Nanobody design against a DUF7660 domain-containing protein

A tryptophan on a helix marks the site examined here, which also includes tyrosines, asparagines and several acidic residues. The target is a DUF7660 domain-containing protein from Bacillales, possibly a single domain of it. Every structure and binding effect described here is predicted by computation rather than measured.

Target sequence: MELYGRVENIKSREDLIKFINYFRKDLQSNGAEWKNVTLADYLEAMEAWVTDMDGYYVNNNEIPPKQPSWKIIADILIASSMYE

Starting nanobody (VHH): QVQLVESGGALVQPGGSLRLSCAASGFTVSSAIMRWYRQAPGKEREWVAGISANSGSPSYEDSVKGRFTISRDDARNTVYLQMNSLKPEDTAVYYCAKHEGPLGIPGKKYWGQGTQVTVSS

Numbering runs sequentially along each chain, without an antibody scheme. Each round makes replacements in the parent sequence, the best binder so far.

Q: What does L103R do in the binder's CDR3 loop?

A: The predicted effect is positive, and L103R enters the parent sequence. Leucine touches only target M82. Arginine keeps that contact, hydrogen bonds to target Y4 and forms salt bridges with D26 and E33. Its long, positively charged side chain appears to suit this acidic patch.

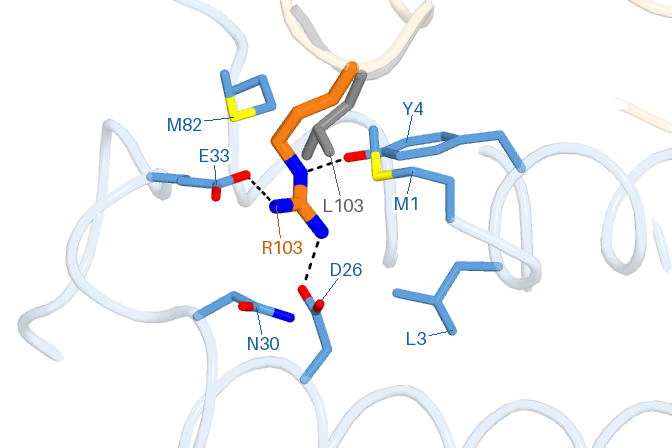
L103R is shown with the old side chain in gray, the new one in orange and target residues, including Y4, D26, E33 and M82, in blue. Dashes in these pictures mark polar contacts in a single prediction; the text follows the consensus of the predictions, so the two can differ.

Q: How does S59G in CDR2 fare with P106I in CDR3?

A: The pair is expected to help greatly, and both replacements are carried forward. Proline rests against target W49, whereas isoleucine also reaches A79, M82 and Y83. Glycine gives up most of serine's contact with target E2. Fuller coverage of the hydrophobic patch is the likelier explanation, though this round does not separate the two replacements.

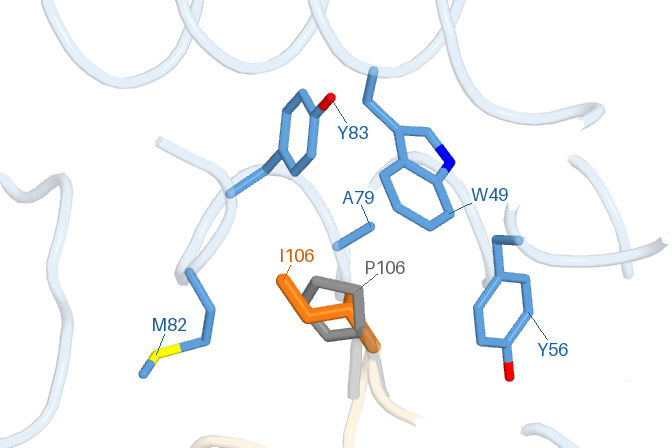
P106I is shown with target W49, A79, M82 and Y83.

Q: What follows from I105W and I106A in CDR3?

A: The predicted effect is strongly negative, so the parent sequence stands. Tryptophan adds target Y4, W49 and A79 to the existing I78 contact, but alanine retains only W49 from the patch beside it. Extra bulk at one position apparently cannot make up for a gap at the next, and may itself fit poorly.

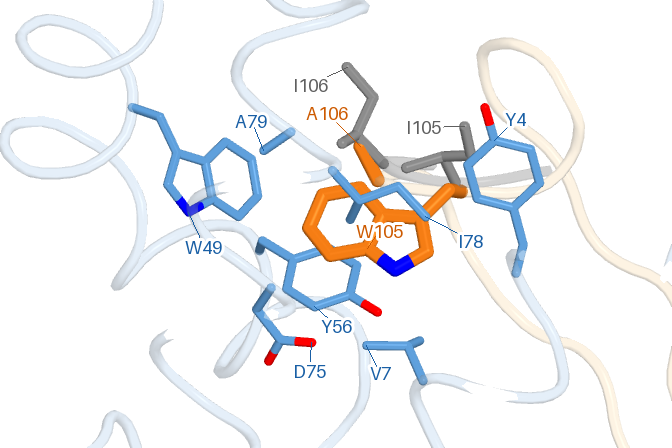
I105W and I106A are shown with target Y4, W49, I78 and A79.

Q: What does S52A do in CDR2?

A: The predicted effect is neutral, and it is not kept. Neither side chain touches the target consistently, and a lost contact between binder Y37 and target E8 seems to matter little.

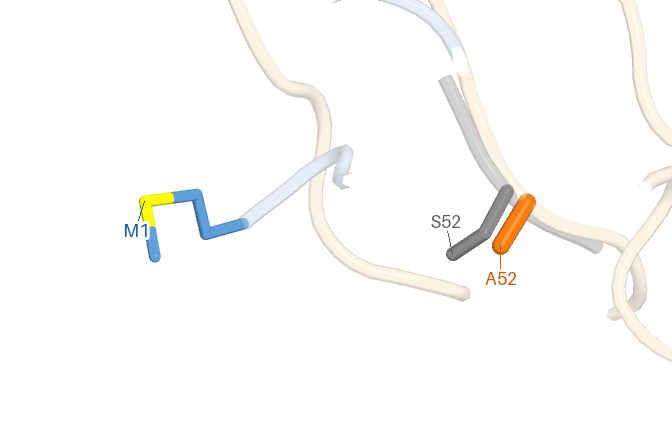
S52A is shown with target M1.

Q: How does G107D in CDR3 fare?

A: It is expected to hurt badly and is dropped. Glycine's backbone hydrogen bonds to target N60, while aspartate loses that bond and only grazes Y56 and N60. The loop may need glycine's small size or backbone freedom here.

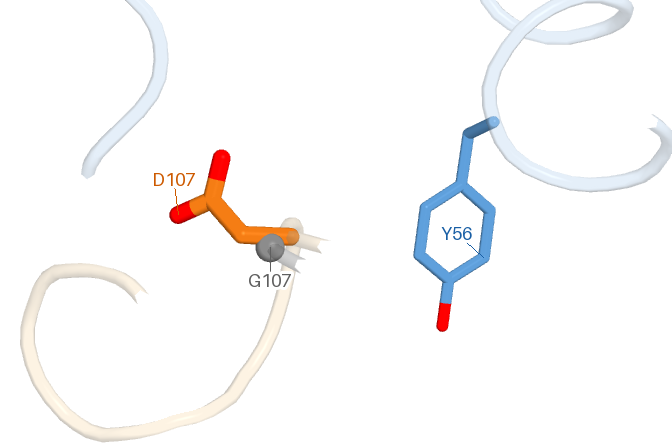
G107D is shown with target Y56.

Q: What happens with G59R in CDR2 and K108Y in CDR3?

A: The predicted effect is negative, and neither is kept. Arginine reaches target M1, where glycine only brushes E2. Tyrosine lies against target N59 without lysine's hydrogen bond to its backbone. Either replacement could be responsible.

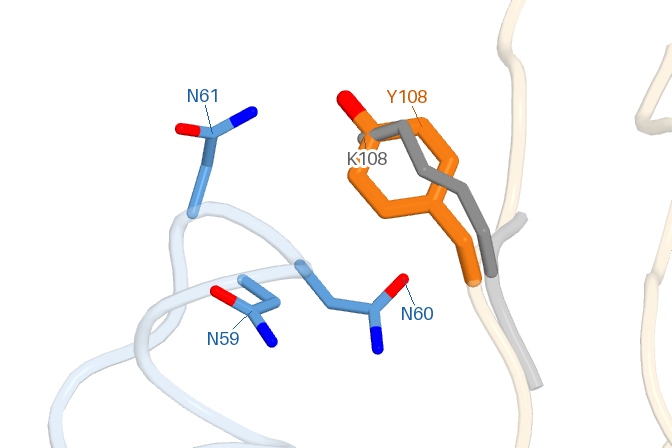
K108Y is shown with target N59, N60 and N61.

Q: What comes of K109N in CDR3?

A: A large negative effect is predicted, so lysine stays. Asparagine preserves the backbone hydrogen bond to target N60 but loses the packing there and the salt bridge with E62. Binder K108 also loses its bond to target N59. A short, neutral side chain probably lacks the reach and charge this spot favors.

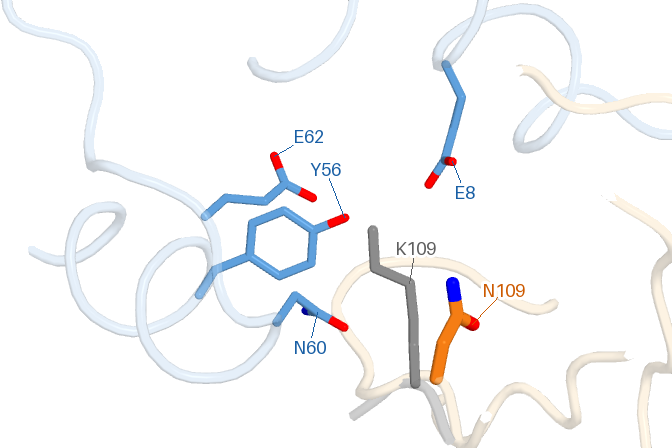
K109N is shown with target E8, N60 and E62.

Q: What does K108L do in CDR3?

A: It is expected neither to help nor to hurt, and the parent sequence stands. Leucine trades the hydrogen bond to target N59's backbone for simple contact with that residue. The bond therefore looks dispensable, and its loss alone is unlikely to explain the result of G59R with K108Y.

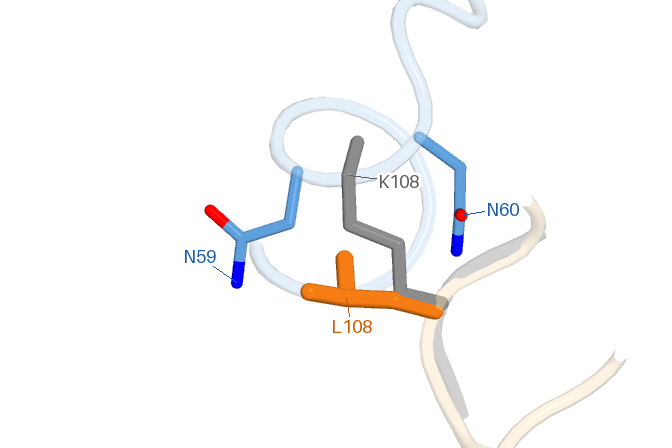
K108L is shown with target N59 and N60.

Q: How does G50R in CDR2 fare?

A: The predicted effect is strongly negative, and glycine remains. Glycine has no steady partner, while arginine hydrogen bonds to target M1's backbone and forms a salt bridge with E2. These added contacts do not explain the outcome.

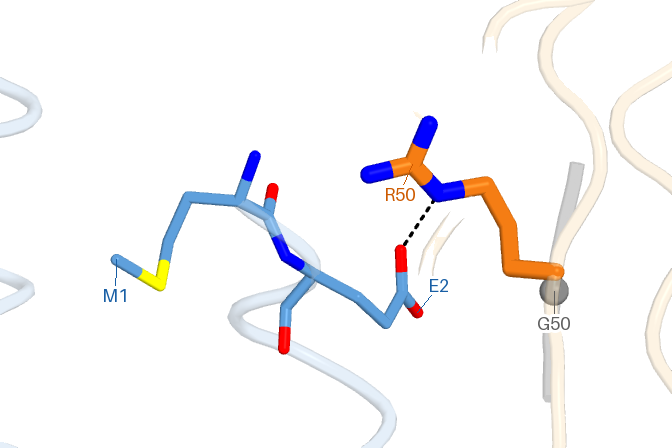
G50R is shown with target M1 and E2.

Q: What follows from G107W in CDR3?

A: It is expected to hurt greatly and is discarded. Tryptophan keeps the backbone bond to target N60 and touches Y56, but binder I105 loses target I78, and binder I106 loses target W49 and A79. Since aspartate also fares poorly, there may be little room for any side chain here.

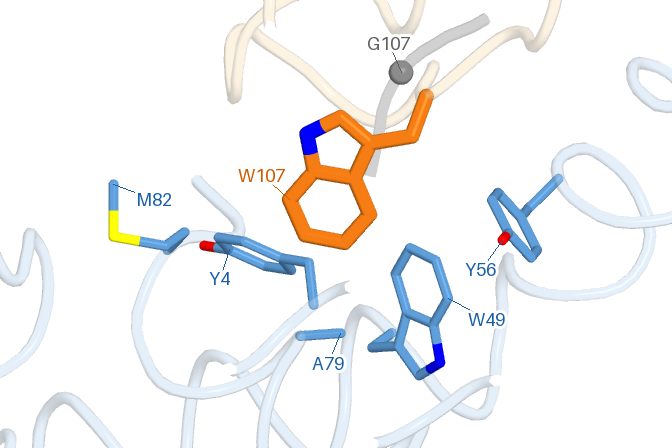
G107W is shown with target W49, Y56 and A79.

Q: What happens with S57G in CDR2 and R103P in CDR3?

A: Their predicted effect is large and negative, so both are dropped. Position 57 has no steady contact either way. Proline still touches target M82 but forfeits the salt bridges with D26 and E33, and binder P102, I106 and K108 lose contacts too. Lost charge and a distorted loop are plausible causes, although S57G may contribute.

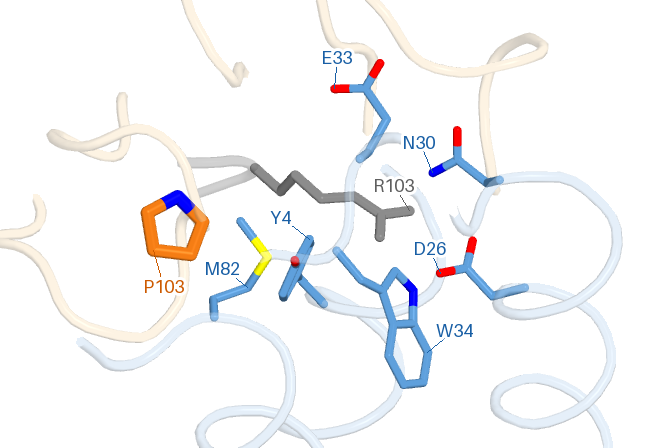
R103P is shown with target D26, E33 and M82.

Q: How does G59S in CDR2 fare with I106L in CDR3?

A: Essentially no change is predicted, and the parent sequence stands. Serine regains contact with target E2, and leucine covers the same W49, A79, M82 and Y83 as isoleucine. Either branched hydrophobic side chain seems to serve at position 106.

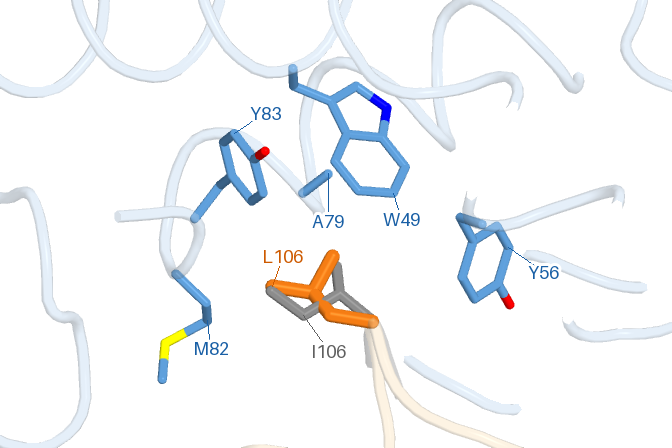
I106L is shown with target W49, A79, M82 and Y83.

Q: What comes of P58I in CDR2 and G107P in CDR3?

A: The pair is expected to hurt severely and is not kept. The complex cannot be modelled with confidence, so its contacts are unknown. In the parent sequence, P58 has no steady partner and G107 bonds to target N60. Proline's rigid backbone may disrupt that arrangement, but P58I could share the blame.

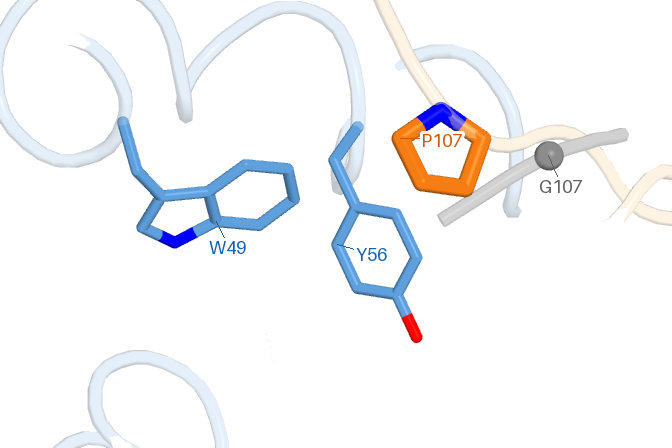
G107P is shown with target W49 and Y56.

Q: What do M34V in CDR1 and R103Y in CDR3 do together?

A: The predicted effect is negative, and neither is retained. Position 34 makes no lasting target contact in either form. Tyrosine touches target M82 and hydrogen bonds to E33, but cannot form arginine's salt bridges. This suggests that charge matters, though M34V might also disturb the nanobody's core.

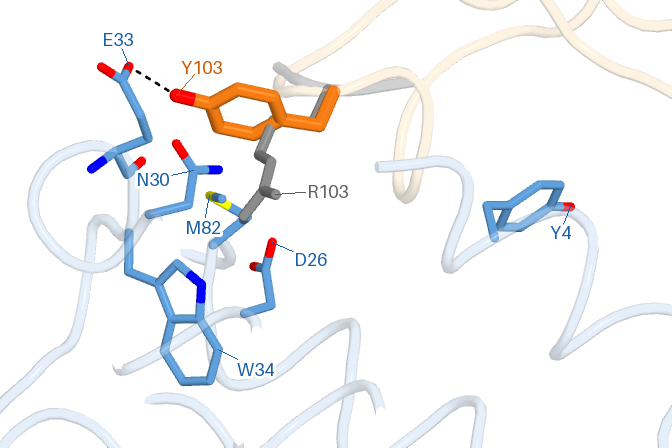
R103Y is shown with target D26, E33 and M82.

Q: How does R103K in CDR3 fare?

A: The predicted effect is neutral, and arginine stays. Lysine keeps the salt bridge with target E33 and touches Y4, while losing D26 and M82. A positive charge reaching E33 may be the main requirement.

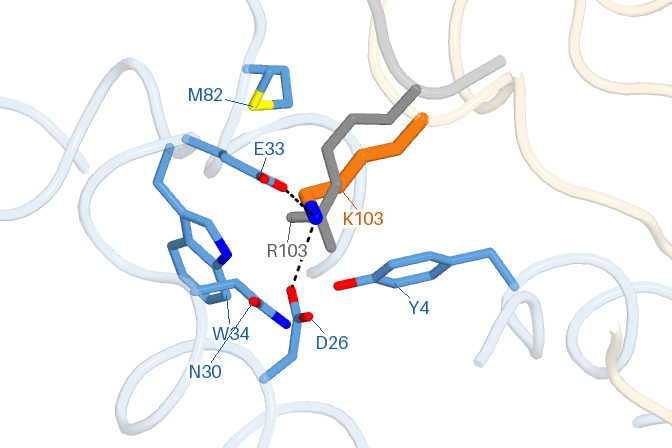
R103K is shown with target Y4, D26 and E33.

Q: What follows from R35F in CDR1 and S52Y in CDR2?

A: They are expected to make little difference and are not adopted. Phenylalanine keeps arginine's contact with target Y4 and adds G5, while tyrosine brings position 52 against Y4. Elsewhere, binder Y37 hydrogen bonds to target E8 and binder K65 pairs with target E2, but binder K109 loses its salt bridge with target E62. Gains and losses may cancel.

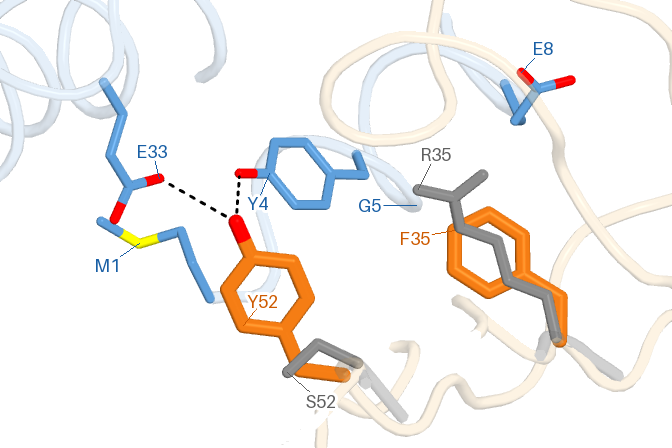
R35F and S52Y are shown with target Y4, G5 and E8.

Q: What happens with P102I and I105Y in CDR3?

A: This combination is expected to hurt and is set aside. Position 102 keeps target M82 and adds K35. Position 105 keeps target I78, adds Y4 and hydrogen bonds to D75. The contacts offer no clear reason for the decline.

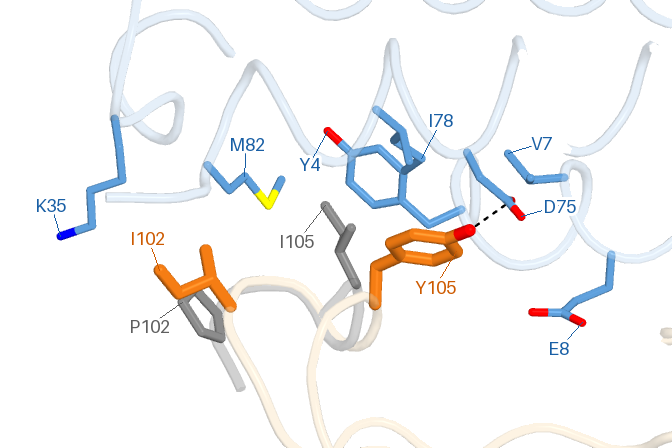
P102I and I105Y are shown with target K35, D75, I78 and M82.

Q: How do I105D and I106F in CDR3 fare?

A: The predicted effect is negative, so both isoleucines remain. Aspartate touches target Y4 instead of I78. Phenylalanine keeps target W49 and A79 and gains Y4, but loses M82 and Y83. A charge near hydrophobic surface, a poorly fitting ring, or both may be the cause.

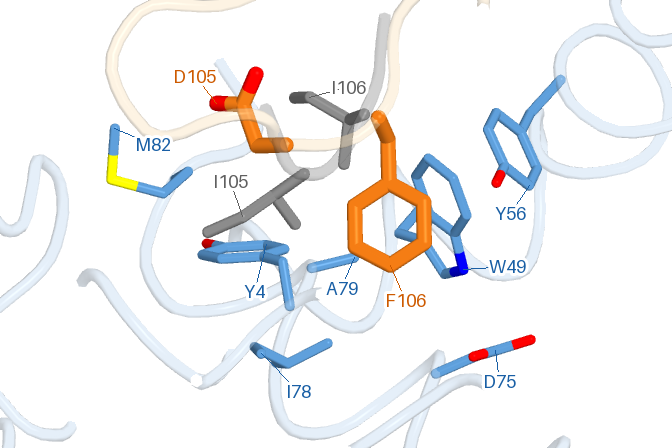
I105D and I106F are shown with target Y4, W49, I78, A79 and M82.

The best design overall carries S59G, L103R and P106I. Their combined predicted effect is strongly positive relative to the start, and the interface is modelled with confidence.

Final sequence: QVQLVESGGALVQPGGSLRLSCAASGFTVSSAIMRWYRQAPGKEREWVAGISANSGSPGYEDSVKGRFTISRDDARNTVYLQMNSLKPEDTAVYYCAKHEGPRGIIGKKYWGQGTQVTVSS

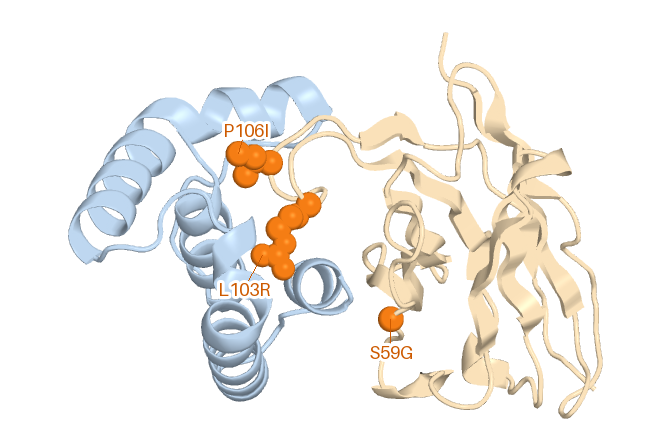
The final complex is shown with the target in pale blue, the binder in pale orange and side chains that differ from the start as orange spheres.

The predictions favor an interface carried by CDR3, with binder framework residues Y37 and W47 resting around target E8. Binder position 103 does best with arginine or lysine facing the acidic patch at target E33. Position 106 suits isoleucine or leucine against target W49, A79, M82 and Y83, beside an isoleucine at 105 touching target I78. Glycine is favored at binder 107, bonding to target N60, and lysine at 109, reaching target E62. Binder positions 52 and 108 tolerate at least some change.

The predictions argue against replacing binder G107, putting arginine at 50, or removing the positive charge at 103 or 109. Aromatic or acidic residues at 105 and alanine or phenylalanine at 106 also look unfavorable, though these appear only in paired replacements. Added contacts alone do not reliably improve predicted binding.